Side-chain replacements in a nanobody against the bacterial toxin RelE

A loop glycine, with no side chain to shield its backbone, was the most distinctive residue of the site on the target, the addiction module toxin RelE. The site also presented several histidines, a leucine and a glutamate. All structures and binding effects described here came from computation and would have to be checked by experiment.

Target sequence: MSLKLFRTKIFLKEYQKLSMNDQHYAKYVAYVTALLTNQPLPPEALDHPLKGNFQNYKEFHISGDLLVIYTIEENYLKLIRIGTHAQLFE

Starting nanobody: EVQLVESGGGLVQPGGSLRLSCTASGMTSDRYRIGWYRQAPGNQRELAATIFSGGSTDYADSVKGRFTISRDKNTVYLQMNSLKPEDTAVYYCHLFAINSTGVAFDYWGQGTQVTVSS

Backbone model:
Amino acid sequence: MSLKLFRTKIFLKEYQKLSMNDQHYAKYVAYVTALLTNQPLPPEALDHPLKGNFQNYKEFHISGDLLVIYTIEENYLKLIRIGTHAQLFE
Amino acid sequence: EVQLVESGGGLVQPGGSLRLSCTASGMTSDRYRIGWYRQAPGNQRELAATIFSGGSTDYADSVKGRFTISRDKNTVYLQMNSLKPEDTAVYYCHLFAINSTGVAFDYWGQGTQVTVSS
């Protein structure tokens, strides 16, 4: 019942630039694990669909500034982007 | 409709303290975070501190150990100690919430000025 993980090249580049503290990293691991095992994210992850032309994409929040954009398709959890709201949308 | 009412800003000398408050009326979601972003002249708005609906907190590195965010029902407080001139900014209360249909909303206060100057 678990998904396979796929990380885009863009995600990998963005992730490499991050300097997560231990608390942010723990949330990242917990939330990705929950998604891989088809478990709901906790309310504070603020998991929700993206608006507009990104109908298949969702995001969750690691912190007040850091978020992950992802999609689930064909038995894969695909991590698309990671970064601050400014880095991803501005 | 959600409304955010901020208070507590002002002028203070370096090393001083201020306490900001923000009351969120009309909010019905249990999926949210609320806190403060700050903006100094010529700079982008940046996160200072936030508290999530589950009680966890997140701070900018520049304020850790000096600022403490806390929540009492629908009012959130930011205790700012050991203030420095670089803390001078407009502080905006910010609520990010997901409603019952899964739609995200951002709400911003009008901002309160904090000035740290001798």

Numbering runs sequentially along each chain, without an antibody scheme, and residues belong to the nanobody unless assigned to RelE or the target. In the starting model, Arg33, Tyr37 and Asp58 hydrogen-bonded to the backbone of RelE Gly64. Phe96 and Ile98 of CDR3 covered RelE Leu46 and His48, while Phe52 and Ser56 of CDR2 met RelE Glu44. Each mutant was made from and compared with the reference, the best design up to that point.

1. Asp58 to Asn, Ile98 to Ser and Ala104 to Leu made predicted binding much weaker. Asp58 had hydrogen-bonded to RelE His24 and Gly64, and the two CDR3 residues had rested against RelE His48. The mutant could not be placed reliably on the target, so lost charge, lost nonpolar surface and crowding all remained possible causes.

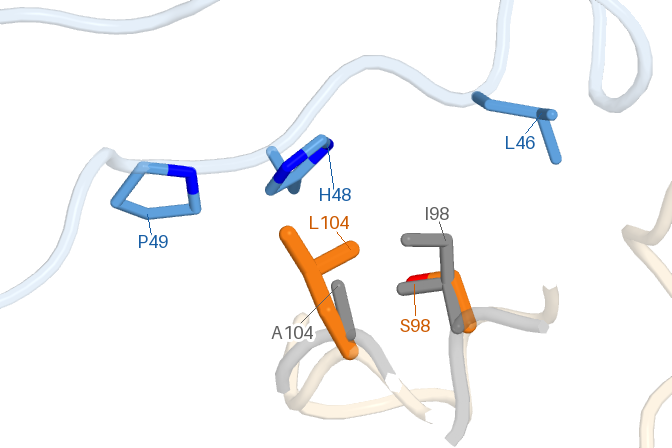
Ala104 to Leu and Ile98 to Ser overlaid on the reference pose, with old side chains gray, new ones orange and RelE Leu46, His48 and Pro49 blue. Each close-up shows one of several predicted models, with close polar atoms joined by dashes; the discussion ignores those that don't recur across predictions.

2. For Arg33 to Met, Phe96 to Gly and Phe105 to His, the predicted effect was negative. Met33 in CDR1 stayed against RelE Leu46 and Gly64 but lacked the arginine's hydrogen bonds to RelE His61 and Gly64. Gly96 gave up the ring's contacts with RelE Leu46, His48 and His61, probably leaving a gap. Position 105 made no lasting contact in either form.

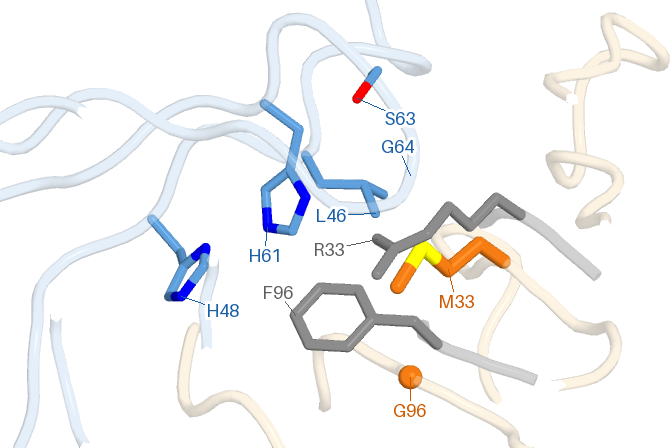
Arg33 to Met and Phe96 to Gly, with RelE Leu46, His48, His61 and Gly64.

3. Val103 to Thr left predicted binding essentially unchanged. Either CDR3 side chain only grazed RelE Lys51. The backbone hydrogen bond from Ala104 to that lysine disappeared at no evident cost, and the starting design remained the reference.

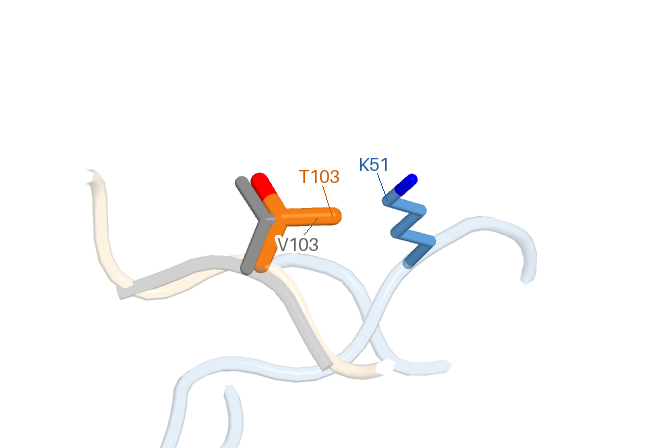
Val103 to Thr, with RelE Lys51.

4. Arg31 to Tyr, Arg33 to Tyr and Ser53 to Arg were predicted to impair binding severely. Arg31 had hydrogen-bonded to the backbone of RelE Asp47, and Arg33 to RelE His61 and Gly64, whereas Ser53 had no steady partner. No dependable complex emerged; rigid rings may have fitted poorly where flexible CDR1 side chains had lain.

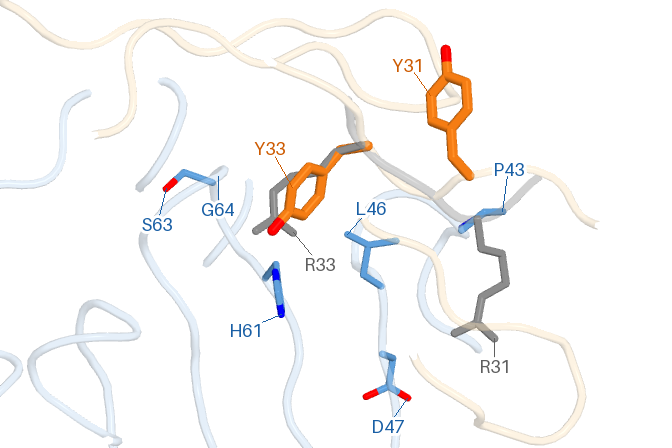
Arg33 to Tyr and Arg31 to Tyr overlaid on the reference pose, with RelE Asp47, His61 and Gly64.

5. With Ile98 to Gln, Gly102 to Thr and Val103 to Trp, predicted binding was far weaker. Of these CDR3 residues, only Ile98 had been well engaged, against RelE Leu46 and His48. A polar amide may have suited that patch poorly, or added bulk may have disturbed the loop, but the mutant's placement was too uncertain to tell.

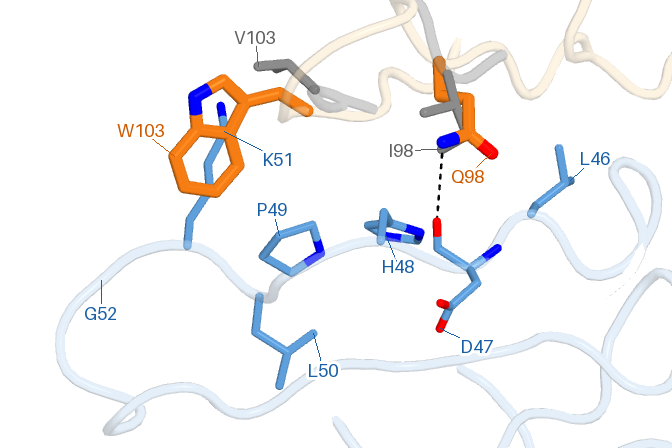
Ile98 to Gln and Val103 to Trp, with RelE Leu46, His48 and Lys51.

6. Phe96 to Gly, Asn99 to Asp and Val103 to Thr had a negative predicted effect. No trustworthy pose was obtained. Since Thr103 alone had been neutral and Asn99 had no regular contact, removal of the ring from RelE Leu46, His48 and His61 was the likeliest cause, although it was not isolated.

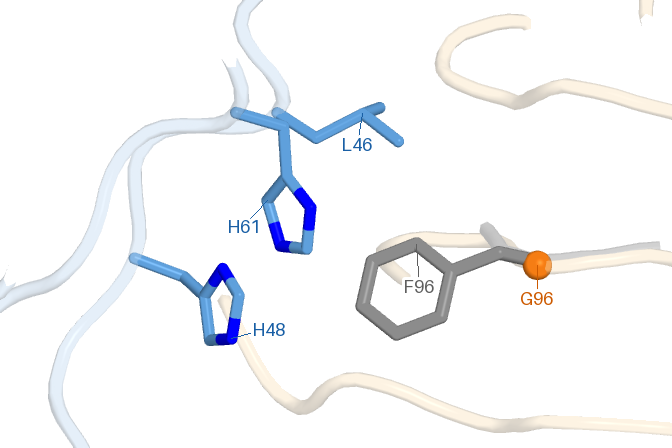
Phe96 to Gly, with RelE Leu46, His48 and His61.

7. Phe96 to His was predicted to impair binding. The smaller, more polar ring kept contact with RelE His61 but lost RelE Leu46 and His48. In this setting, with Arg33 also engaging RelE His61, a new hydrogen bond from framework Tyr37 to RelE Asp65 apparently did not make up for the lost packing.

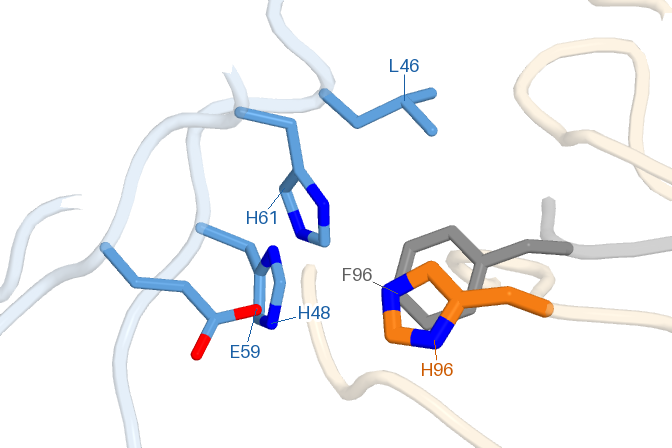
Phe96 to His, with RelE Leu46, His48, Glu59 and His61.

8. The predicted effect of Asp58 to His, Phe96 to Arg and Val103 to Glu was strongly negative. The mutant lacked both the carboxylate that had bonded to RelE His24 and Gly64 and the ring that had covered RelE Leu46. Either loss could have mattered, but its own contacts could not be established.

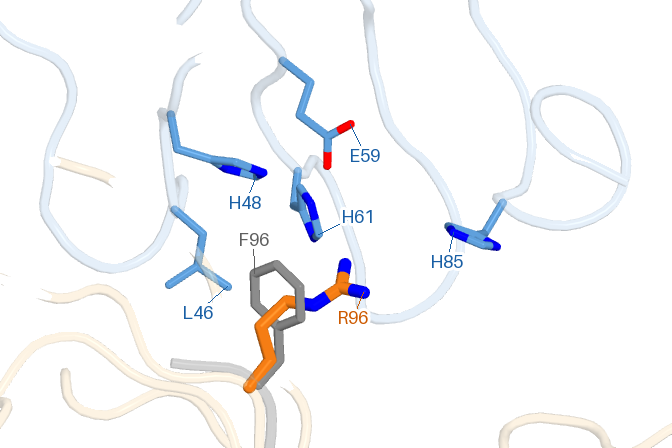
Phe96 to Arg overlaid on the reference pose, with RelE Leu46, His48, Glu59 and His61.

9. Thr50 to Gln gave much weaker predicted binding. This CDR2 threonine had only brushed RelE Gly64, so there was little contact to lose. The mutant had no well-defined pose, and one possible reading was that glutamine was too long for the space beside the target loop.

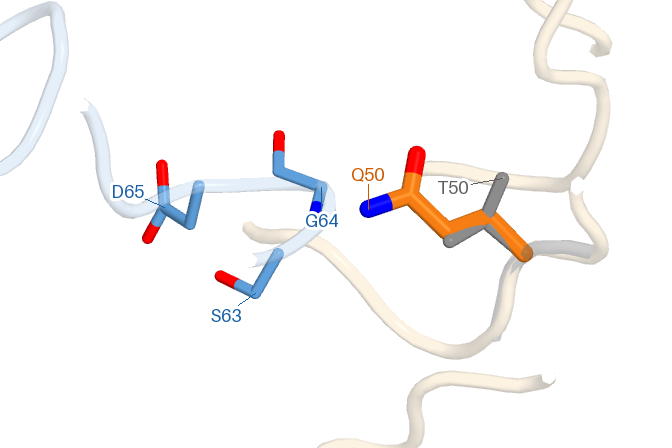
Thr50 to Gln overlaid on the reference pose, with RelE Ser63, Gly64 and Asp65.

10. After Asp30 to Gly, Arg31 to Gln and Phe52 to Ile, predicted binding was weaker. Arg31 had bonded to the RelE Asp47 backbone and Phe52 had lain against RelE Glu44, while Asp30 had no stable contact. The new interface was uncertain, and the loss could not be assigned to any one replacement.

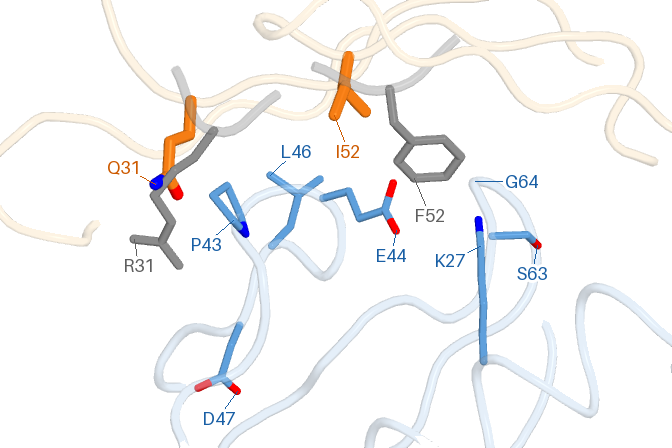
Phe52 to Ile and Arg31 to Gln, with RelE Glu44, Leu46 and Asp47.

11. Ile98 to Val gave stronger predicted binding. Valine, one carbon smaller but still branched and nonpolar, preserved the packing against RelE Leu46 and His48, while the Ala104 backbone bond to RelE Lys51 was lost. These contacts did not explain the gain. The mutant became the reference.

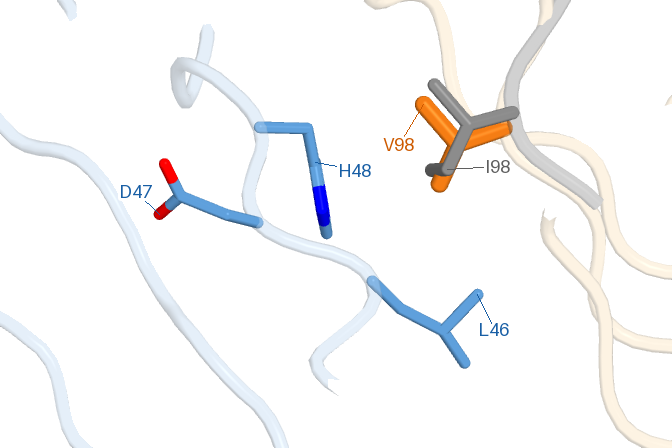
Ile98 to Val, with RelE Leu46, Asp47 and His48.

12. Asp30 to Phe, Phe52 to Leu and Ala104 to Arg were predicted to impair binding greatly. In the reference, Asp30 skimmed RelE Pro43, Phe52 lay against RelE Glu44 and Ser63, and Ala104 sat on RelE His48. No reliable arrangement was found, though loss of the flat ring at 52 or crowding at 104 was plausible.

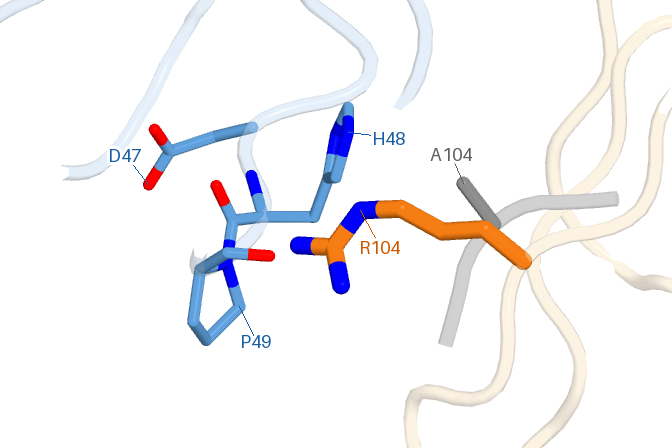
Ala104 to Arg overlaid on the reference pose, with RelE Asp47, His48 and Pro49.

13. For Arg33 to Met, Phe96 to His and Gly102 to Asn, the predicted effect was positive. Met33 packed against RelE Leu46 and Gly64, His96 against RelE Leu46 and His61, and Asn102 against RelE Pro49, which glycine had hardly reached. The arginine's hydrogen bonds were lost, as were the contacts of position 96 with RelE His48 and of Phe52 with RelE Ser63. Because His96 had been unfavorable with Arg33 present, it may have preferred a neutral, nonpolar neighbor, although Asn102 could also have supplied the gain. All three replacements entered the reference.

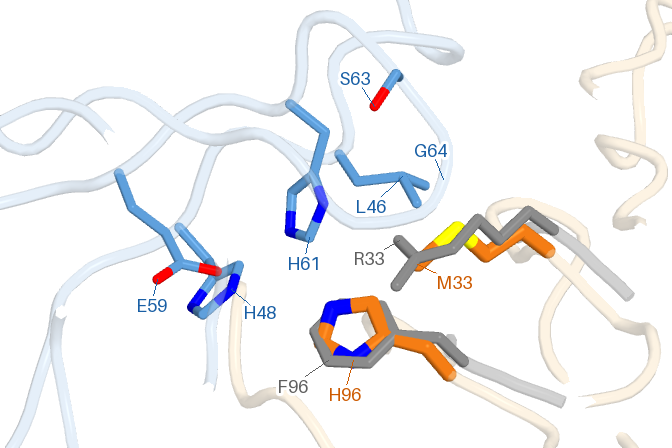
Arg33 to Met and Phe96 to His, with RelE Leu46, His48, His61 and Gly64.

14. Asp58 to Gly made predicted binding far weaker. The CDR2 aspartate had hydrogen-bonded to RelE His24 and the Gly64 backbone and had packed against RelE His24 and Ser63. Glycine offered no side chain for this, and the mutant could not be positioned with confidence, suggesting that the aspartate served as an anchor.

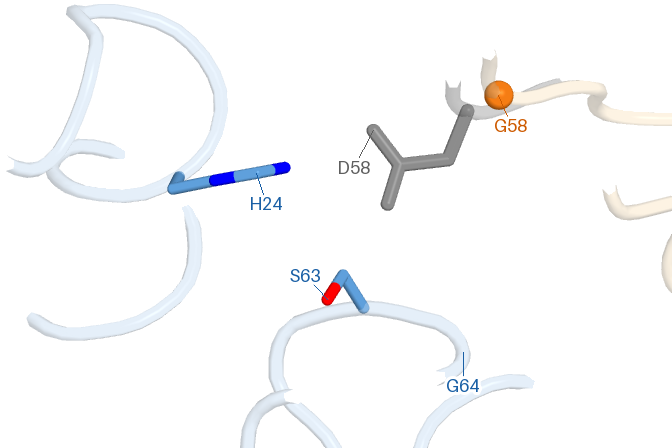
Asp58 to Gly, with RelE His24, Ser63 and Gly64.

15. Met33 to His, Phe52 to Tyr and Ser56 to Met had a large negative predicted effect. Met33 and Phe52 had both touched RelE Leu46, and Ser56 had hydrogen-bonded to RelE Glu44. The replacements added polarity near the leucine and removed a hydroxyl suited to the glutamate, but without a credible pose neither could be confirmed as the cause.

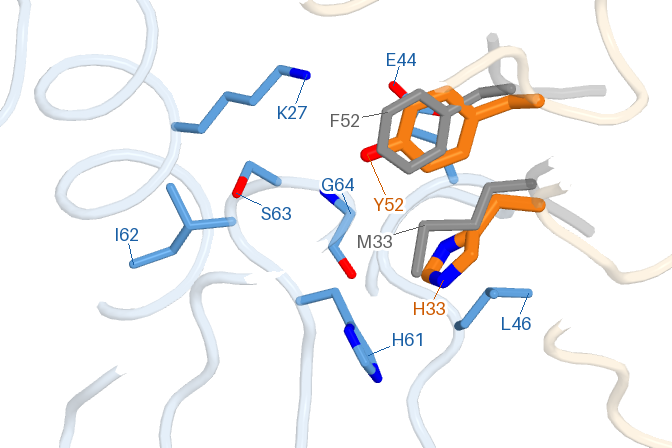
Phe52 to Tyr and Met33 to His, with RelE Glu44, Leu46, His61 and Gly64.

16. With Arg31 to Lys, Phe52 to Met and Thr57 to Val, predicted binding was much weaker. Lys31 leaned on RelE Pro43 and Leu46 instead of bonding to the RelE Asp47 backbone, Met52 kept RelE Glu44 but lost RelE Leu46, and position 57 lost its backbone bond to RelE Gln23. Leu47 also left RelE Gly64. New packing of Met33 against RelE His61 and Thr50 against RelE Gly64 evidently did not compensate.

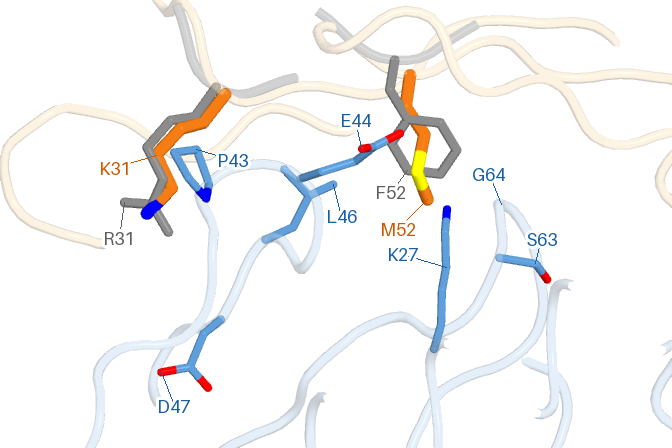
Phe52 to Met and Arg31 to Lys, with RelE Pro43, Glu44, Leu46 and Asp47.

17. Thr50 to Asn was predicted to improve binding. Asparagine settled against RelE Gly64, which threonine had only grazed. Met33 gained contact with RelE His61, Phe52 regained RelE Ser63, and His96 formed a hydrogen bond to RelE His48, although Asp58 lost its packing against RelE His24. An amide one carbon shorter than glutamine seemed to fill the space without crowding it, and this mutant became the reference.

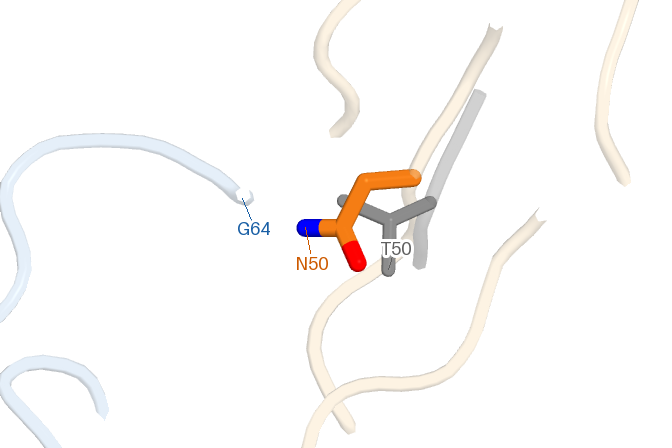
Thr50 to Asn, with RelE Gly64.

18. The predicted effect of Phe52 to Asn was strongly negative. The ring had spanned RelE Glu44, Leu46 and Ser63, whereas asparagine scarcely reached the glutamate. Hydrogen bonds from Ser56, Thr57 and His96 to RelE Glu44, Gln23 and His48, respectively, also disappeared. Although some contacts formed elsewhere, the pattern suggested that the ring helped to seat CDR2.

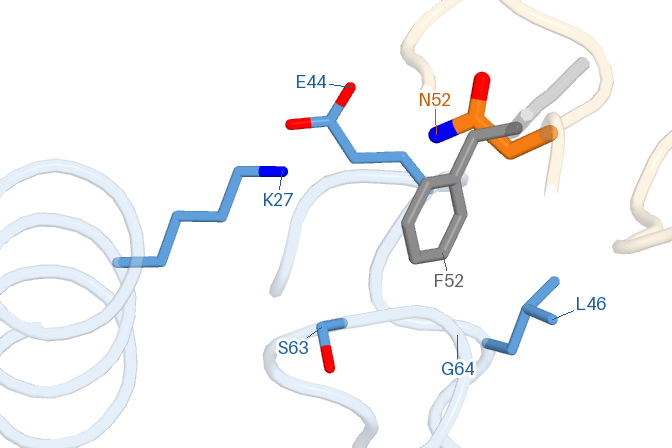
Phe52 to Asn, with RelE Glu44, Leu46 and Ser63.

19. Asp58 to Asn led to far weaker predicted binding. The amide lay against RelE Ser63 and Gly64 but no longer hydrogen-bonded to RelE His24 or the Gly64 backbone. Asn50, Phe52 and Thr57 also lost contacts, while Tyr37 and Asn102 gained some. As the two side chains are nearly the same size, the carboxylate's charge and hydrogen-bond acceptors were probably what mattered.

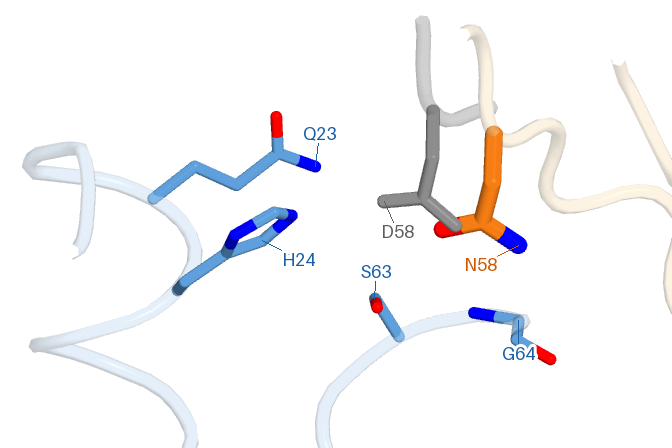
Asp58 to Asn, with RelE Gln23, His24, Ser63 and Gly64.

Mutant 17 was the best design overall, with much stronger predicted binding than the starting nanobody and a confidently modelled interface. It carried Arg33 to Met, Thr50 to Asn, Phe96 to His, Ile98 to Val and Gly102 to Asn.

Final nanobody: EVQLVESGGGLVQPGGSLRLSCTASGMTSDRYMIGWYRQAPGNQRELAANIFSGGSTDYADSVKGRFTISRDKNTVYLQMNSLKPEDTAVYYCHLHAVNSTNVAFDYWGQGTQVTVSS

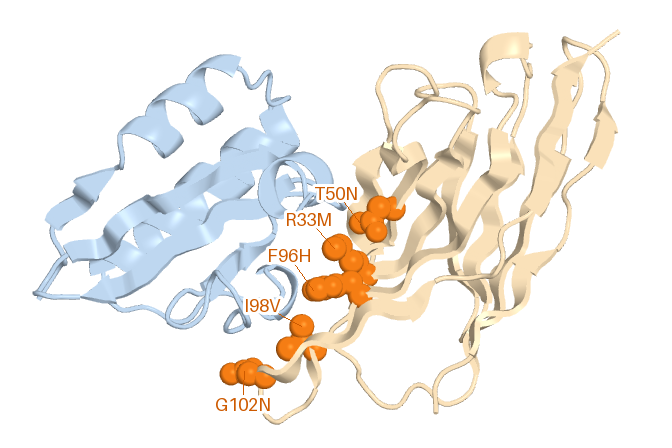
The final complex, with RelE pale blue, the nanobody pale orange and the side chains that differ from the start as orange spheres.

The predictions favored a binder whose CDR2 fitted closely around RelE Ser63 and Gly64. The clearest preferences were aspartate at 58, bonding to RelE His24 and the Gly64 backbone, phenylalanine at 52, spanning RelE Glu44, Leu46 and Ser63, and the short amide of asparagine at 50. Hydrogen bonds from Arg31 to RelE Asp47, Ser56 to RelE Lys27 and Glu44, and the Thr57 backbone to RelE Gln23 accompanied these, although none of those positions was tested alone.

Over RelE Leu46, His48 and His61, the models favored a compact nonpolar valine at 98 and retained a small alanine at 104. Methionine at 33 and histidine at 96 were favored only in a set with asparagine at 102, so these positions were best judged together. The predictions argued against removing the carboxylate at 58, exchanging the ring at 52 for a small polar group, or lengthening position 50 to glutamine, and every mutant without a ring at 96 was predicted to bind more weakly.